# Designing an antibody Fv against a bacterial GIY-YIG domain-containing protein

Target sequence: MAGVIKGVLREELNNSIRMKKAYERELKKLPPGNISIKKIRGHYYSYRVQREGKRVRFFYIGKTSKKAWEKHSEAKEVRAKYKKLLSQVKKQIRFLKGALRGKEAI

Starting heavy (HC) and light (LC) chains, each numbered sequentially: VH: QVQLQQPGAELVKPGASVKLSCKASGYNFGILAFNWVKQRPGQGLEWIGNIDLFEDSIHYNEKFKNKATLTVDTSSSTAYMQLSSLTSDDSAVYYCANLWVGFIYWGQGTLVTVSA VL: DIVMTQAAPSVPVTPGESVSISCRSSKSLVNDKGFNELYWFLQRPGQSPQLLIYRVSNRFSGVPDRFSGSGSGTAFTLRISRVEAEDVGVYYCLQTLEHPYTFGAGTKLELK

Backbone model:
Amino acid sequence: MAGVIKGVLREELNNSIRMKKAYERELKKLPPGNISIKKIRGHYYSYRVQREGKRVRFFYIGKTSKKAWEKHSEAKEVRAKYKKLLSQVKKQIRFLKGALRGKEAI
Amino acid sequence: QVQLQQPGAELVKPGASVKLSCKASGYNFGILAFNWVKQRPGQGLEWIGNIDLFEDSIHYNEKFKNKATLTVDTSSSTAYMQLSSLTSDDSAVYYCANLWVGFIYWGQGTLVTVSA
Amino acid sequence: DIVMTQAAPSVPVTPGESVSISCRSSKSLVNDKGFNELYWFLQRPGQSPQLLIYRVSNRFSGVPDRFSGSGSGTAFTLRISRVEAEDVGVYYCLQTLEHPYTFGAGTKLELK
């Protein structure tokens, strides 16, 4: 019976690791998360906020379009969901690794 | 990149039930919401309901509340729709689809034929 | 329930012409972030629907730029410039603002 429980936990751990890697791949496909597009009086302005080592830099890029603003907002929505899923699966992995150490003499 | 795989056809008898499957490829399953859509021959598209894994919610069109039951098996990345008490009016193509912004995909559809 | 209306059940067209397909909703489709949750799909004969335009005016990846969408609130238009033979099929609008999600009845694009 302990072997059956250990087998189930190991399978779930393997699946969770595959899920984590999938979420990380999707996050890497998204455009850089440091672009901000603001709508001011019907016009759209683009900024880059960049953290480089120990400093944060702000760059006005220029005017942009409603379409660029919509695409940026879409990417932000997608990023937020994957970040939440990634956080959840990392907690699951820690739990499963802990449970398996308690079930194995390895 | 996500693919939604559905069996091509199901032949069933009146009064029976059928359980249609929709298998999502890959391991990003938890972001999906599985929407089910009915299309009778030569007719338009009709939303049946969805099961949203990210929001952990299930919604039905009232028209189908007593006809369809939506479930998911997360271990196999497969969503299911069971249709009960089948009649000839249930003969249609049934699609599964993810309809969330940034991730919109349709399965190939399953043709359900209810025949005595 | 939000009613989606595509007034024209079919539109005959000659290749090379431009056409517009209309869709109206019974209430505003604007969500709490200011986006209209209106989508356009093409269903070619014998195929599943495919996404053309999301949130009114955003072309899905791989969709030719001869397809464009416009509108806001309750009135929306899909435009197809210089129609090609492969554009034949049924065009559906869909709202996802609230449940139940609802489609328009479809507009069939036919070659003359």

All structures and binding effects here are computed predictions, not measurements.

## Step 1

Which way do HC Gly30Tyr + HC Phe103Leu move binding?

Result: Predicted binding improves, and this design becomes the template. In CDR-H1, Gly30 only grazes target Tyr23 and Leu85, whereas Tyr30 rests against Met19. In CDR-H3, Leu103 loses a faint contact with target Tyr82. Covering the nonpolar methionine may explain the gain, though neither swap is tested alone.

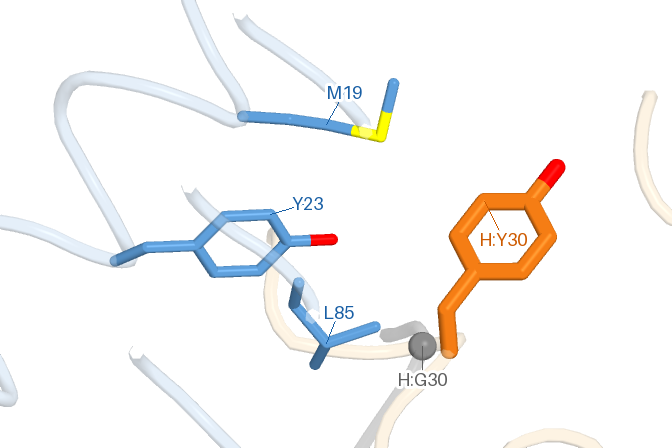
HC Gly30Tyr near target Met19, Tyr23 and Leu85, with the old side chain gray, the new one orange and target residues blue. In every panel, a dashed line is a polar contact in that particular model; the discussion ignores those that don't recur across predictions.

## Step 2

Which binds more strongly, HC Tyr30Gly + HC Val101Asp or the template?

Result: The template is predicted to bind far more strongly; the variant has no reliable placement. Glycine removes the side chain covering target Met19. Val101 in CDR-H3 brushes target Glu74 and Glu77, which could repel an aspartate.

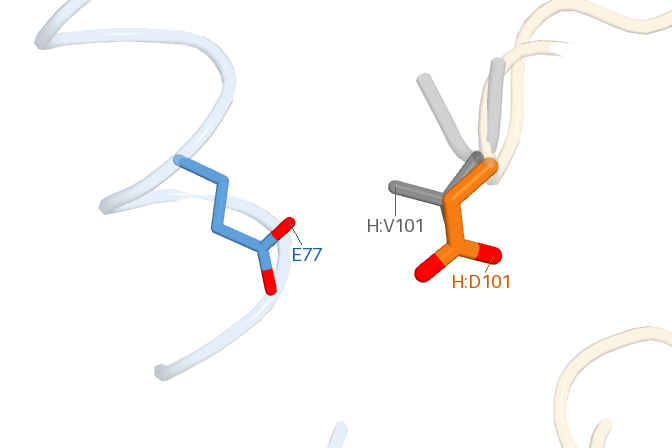
HC Val101Asp near target Glu77, overlaid on the template's pose.

## Step 3

What happens on introducing HC Tyr30Arg + HC Phe54Ile + LC Lys33Thr?

Result: Predicted binding falls sharply, leaving the pose uncertain. In the template, Tyr30 meets target Met19, Phe54 in CDR-H2 covers Lys81, Lys84 and Leu85, and Lys33 in CDR-L1 touches Glu77. Losing a broad ring or a complementary charge could each be costly.

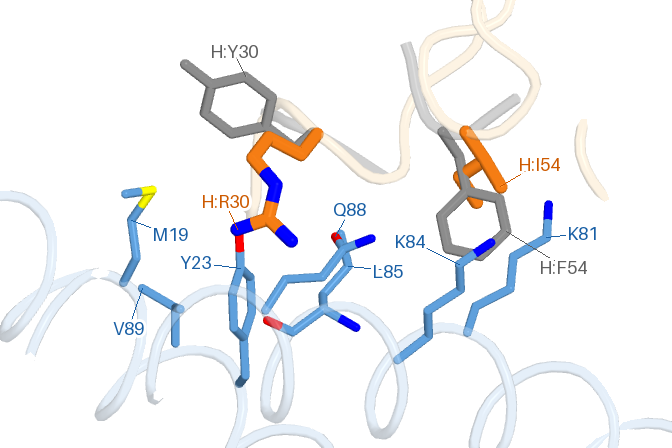
HC Phe54Ile + HC Tyr30Arg near target Met19, Lys81, Lys84 and Leu85, overlaid on the template's pose.

## Step 4

Do HC Asn28Phe + LC Phe35Gln + LC Tyr54Met affect binding at all?

Result: Yes, they greatly weaken predicted binding, and no dependable pose emerges. Asn28 lies against target Tyr82, where a ring may not fit. Glutamine removes CDR-L1's aromatic contact with target Trp69, Glu70 and Ser73. Methionine lacks the hydroxyl with which framework Tyr54 can hydrogen-bond to target Lys71 and Glu74.

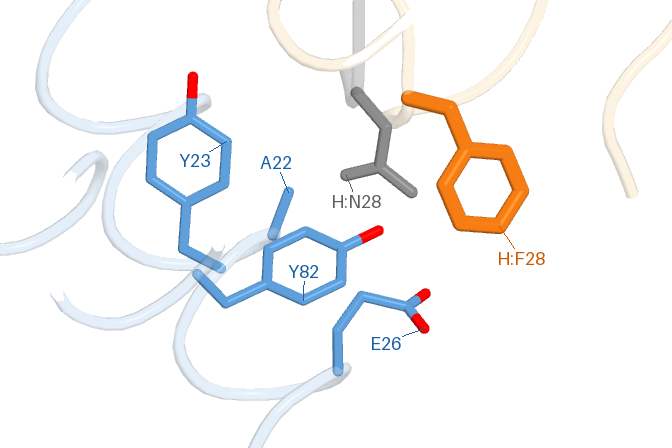
HC Asn28Phe near target Ala22, Tyr23 and Tyr82, overlaid on the template's pose.

## Step 5

How do HC Asn28Thr + HC Tyr30Arg affect recognition of the target?

Result: Predicted recognition improves, giving a new template. Thr28 keeps the contact with target Tyr82 and adds Ala22 and Tyr23, perhaps helped by its methyl group. Arg30 still lies against target Met19, so that contact needs no ring, and step 3's decline probably involves the other swaps.

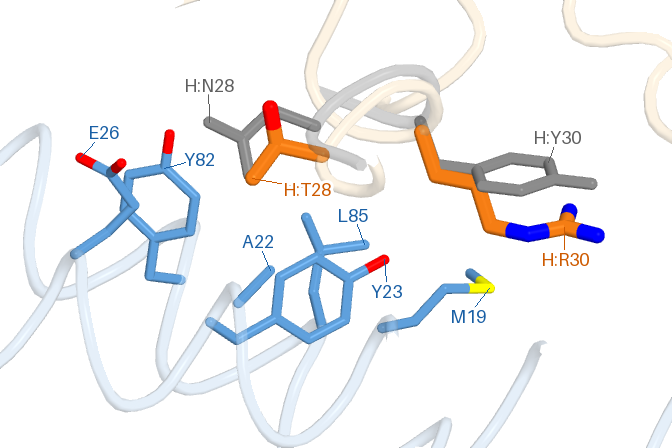
HC Asn28Thr + HC Tyr30Arg near target Met19, Ala22, Tyr23 and Tyr82.

## Step 6

In which direction do HC Thr28Phe + LC Phe35His shift binding?

Result: Predicted binding deteriorates severely, with no trustworthy pose. Phenylalanine may crowd the space Thr28 fills among target Ala22, Tyr23 and Tyr82. Histidine offers target Trp69 a smaller, more polar ring than Phe35 does.

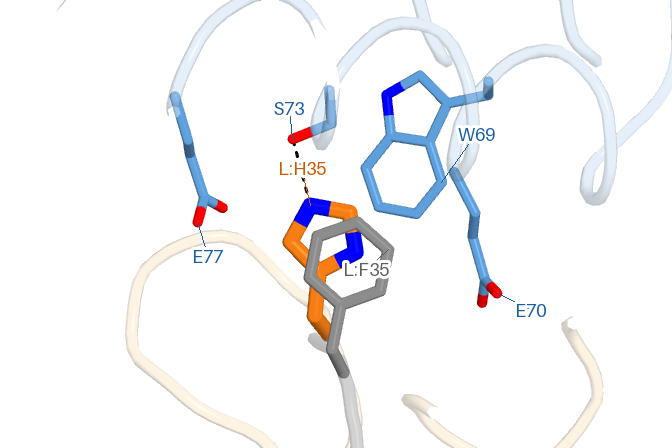
LC Phe35His near target Trp69, Glu70 and Ser73.

## Step 7

How does HC Tyr27Arg + LC Ser57His rank against the template?

Result: The template appears stronger in the model. Tyr27 in CDR-H1 lies across target Arg18 and Met19. Arg27 exchanges Met19 for Ala22 and puts a positive charge beside Arg18, a plausible penalty. In CDR-L2, His57 hydrogen-bonds to target Glu70, replacing Ser57's backbone hydrogen bond with Lys67.

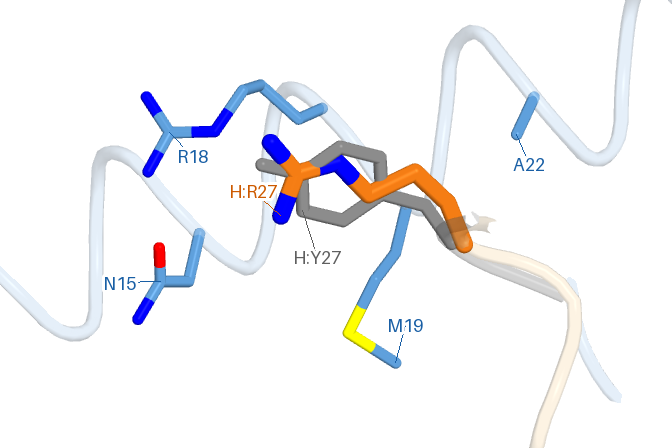
HC Tyr27Arg near target Arg18, Met19 and Ala22.

## Step 8

Suppose HC Ile31Phe + LC Phe35Tyr go in: what happens to binding?

Result: Predicted binding decreases steeply, and the binder cannot be placed with confidence. Ile31 in CDR-H1 nestles among target Lys81, Tyr82 and Leu85, where a ring may be too bulky. Tyr35 adds a hydroxyl near target Trp69, Glu70 and Ser73; its share of the loss is unknown.

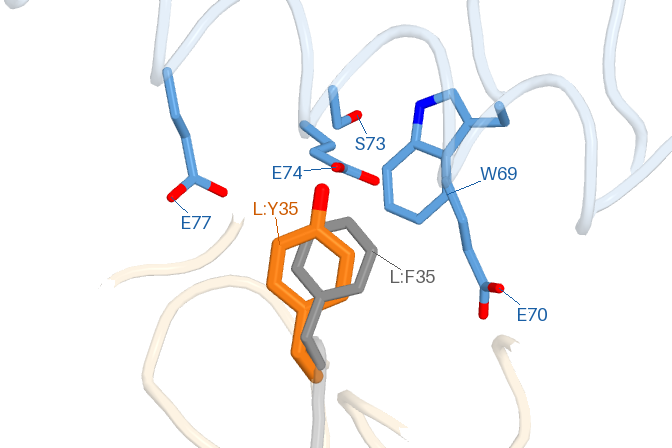
LC Phe35Tyr near target Trp69, Glu70 and Ser73, overlaid on the template's pose.

## Step 9

Do HC Tyr27Val + HC Ile31Trp + LC Arg55Val make any difference?

Result: Yes, predicted binding is much weaker and the pose unresolved. Val27 offers less surface to target Arg18 and Met19, while Trp31 may overfill the site beside Tyr82 and Leu85. In CDR-L2, valine cannot keep Arg55's salt bridge to target Glu77.

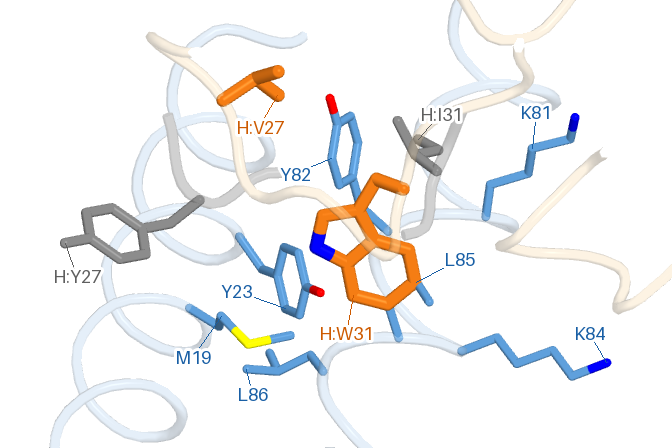
HC Ile31Trp + HC Tyr27Val near target Met19, Lys81, Tyr82 and Leu85, overlaid on the template's pose.

## Step 10

What do HC Trp100Ser + LC Tyr54Thr + LC Asn58His do to recognition?

Result: Recognition improves in the prediction, and all three enter the template. Asn58 in CDR-L2 hardly reaches the target, but His58 lies against Glu70, Lys71 and Glu74 and hydrogen-bonds to Glu74. Thr54 keeps a hydrogen bond to target Glu74 but loses the one to Lys71. Ser100 in CDR-H3 gives up most of tryptophan's contact with target Val78 and Lys81.

Elsewhere, HC Leu103 reaches target Val78, HC Arg30 reaches Leu85 and LC Lys33 forms a salt bridge with Glu77, while LC Phe35 leaves Glu70 and LC Ser57 loses its bond to Lys67. Smaller side chains may let the interface settle differently, but no single swap can take the credit.

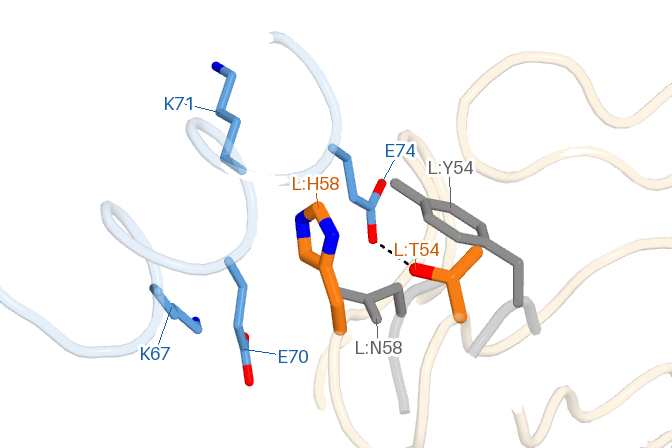
LC Asn58His + LC Tyr54Thr near target Glu70, Lys71 and Glu74.

## Step 11

Does binding go up or down with HC Thr28Ser + LC Lys33Arg?

Result: Predicted binding goes down. Ser28 hydrogen-bonds to target Tyr82 but loses threonine's packing against Tyr23 and Tyr82. HC Arg30 leaves target Met19, while HC Tyr27 gains Ala22. Since Arg33 preserves the salt bridge to target Glu77, the missing methyl group is a plausible cause.

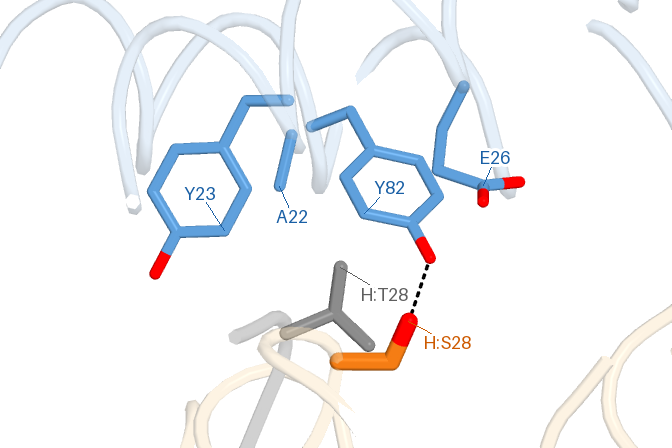
HC Thr28Ser near target Tyr23 and Tyr82.

## Step 12

Which is stronger, the template or LC Phe35Ala + LC Arg59Val?

Result: The template, by a wide predicted margin. Ala35 loses target Trp69 and Ser73. Val59 removes a positive charge near target Lys67, but any relief appears outweighed. The binder shifts, gaining some contacts while HC Tyr27 leaves target Arg18 and HC Thr28 leaves Tyr23 and Tyr82.

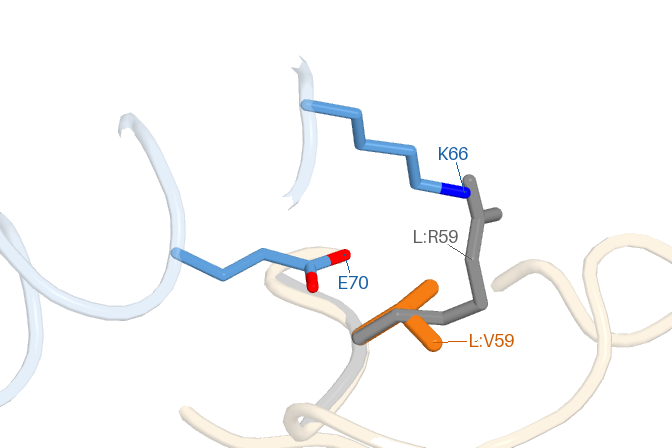
LC Arg59Val near target Lys66 and Glu70, with the template overlaid on the variant's pose.

## Step 13

What follows from introducing HC Thr28Ala + HC Phe54Met + LC Thr54His?

Result: Predicted binding drops a long way. Ala28 loses target Tyr23 and scarcely meets Tyr82. Met54 retains target Lys81, Lys84 and Leu85, and His54 still hydrogen-bonds to Glu74. The pose moves, adding a salt bridge from HC Glu55 to target Lys84 but pulling HC Tyr27 off Arg18 and Met19. A loosened CDR-H1 may be responsible.

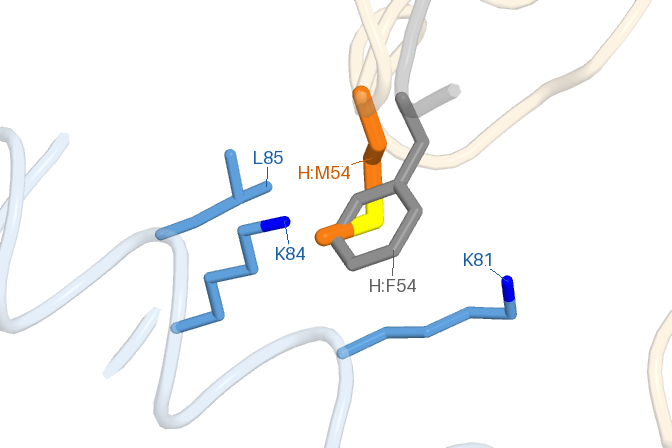
HC Phe54Met near target Lys81, Lys84 and Leu85.

## Step 14

Do HC Ile31Asp + LC His58Tyr alter binding?

Result: Yes, they weaken it heavily in the model, which finds no convincing pose. Asp31 would put a charge against target Tyr82 and Leu85, which nearby Lys81 may not offset. The larger Tyr58 may disrupt histidine's hydrogen bond to target Glu74.

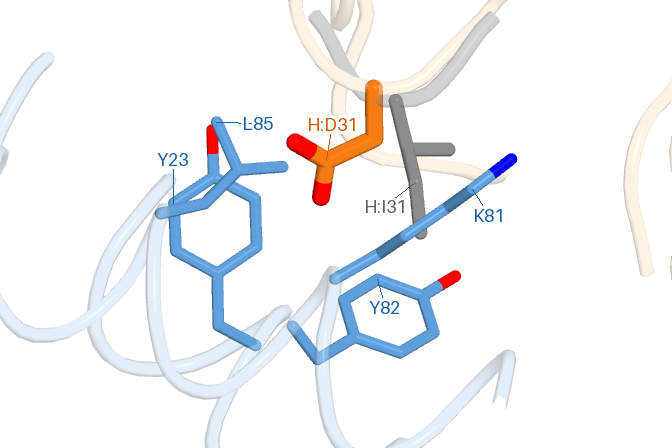
HC Ile31Asp near target Lys81, Tyr82 and Leu85, overlaid on the template's pose.

## Step 15

How is recognition affected by HC Leu103Phe + LC Phe35Trp + LC Ser57Arg?

Result: Predicted recognition suffers greatly. Phe103 adds contact with target Tyr82 and Trp35 with Glu70. Arg57 turns a hydrogen bond with target Glu70 into a salt bridge, though it sits near positive Lys66. These local gains do not explain the decline, but HC Tyr27 loses target Arg18 and Met19 and HC Thr28 loses Tyr23, suggesting the added bulk displaces CDR-H1.

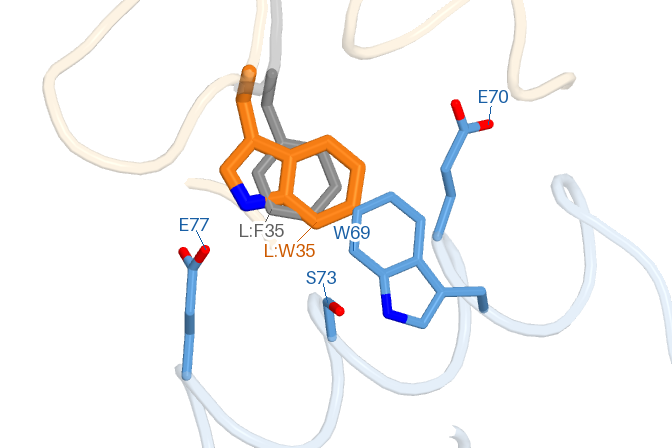
LC Phe35Trp near target Trp69, Glu70 and Ser73.

## What this target wants

The best design is the template from step 10, predicted to bind far better than the start, with a confidently modelled interface. It carries HC Asn28Thr + HC Gly30Arg + HC Trp100Ser + HC Phe103Leu + LC Tyr54Thr + LC Asn58His.

Final sequences: VH: QVQLQQPGAELVKPGASVKLSCKASGYTFRILAFNWVKQRPGQGLEWIGNIDLFEDSIHYNEKFKNKATLTVDTSSSTAYMQLSSLTSDDSAVYYCANLSVGLIYWGQGTLVTVSA VL: DIVMTQAAPSVPVTPGESVSISCRSSKSLVNDKGFNELYWFLQRPGQSPQLLITRVSHRFSGVPDRFSGSGSGTAFTLRISRVEAEDVGVYYCLQTLEHPYTFGAGTKLELK

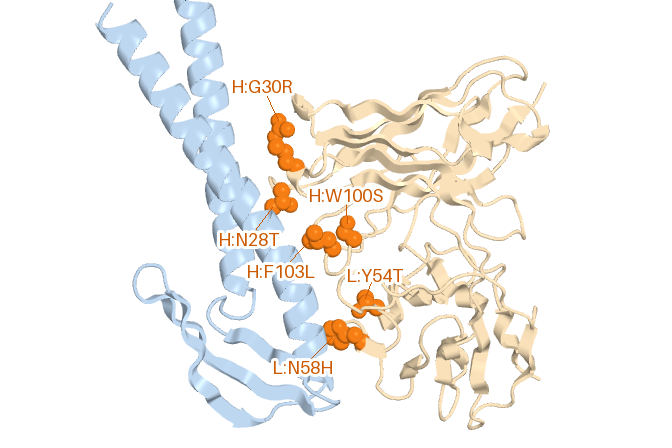
The final complex, with the target pale blue, the binder pale orange and side chains that differ from the start as orange spheres.

On the heavy chain, the predictions favor close packing against the target's helices: aromatic Tyr27 on target Arg18 and Met19, compact Thr28 on Tyr23 and Tyr82, and a long side chain such as Arg30 on Met19. Nonpolar Ile31 and Phe54 cover the area around target Lys81 and Leu85, while Leu103 meets Val78.

On the light chain, they favor Phe35 against target Trp69 and polar partners for the target's glutamates: positive Lys33 and Arg55 for Glu77, and hydrogen bonds from Thr54 and His58 to Glu74 and from Ser57 to Glu70.

The predictions argue against large rings at HC 28 or 31, shrinking HC Thr28, replacing LC Phe35, and placing like charges together at HC 27 or 101. Every swap comes in a group, so these preferences remain inferences. Extra local contacts are a poor trade when CDR-H1 loses its hold.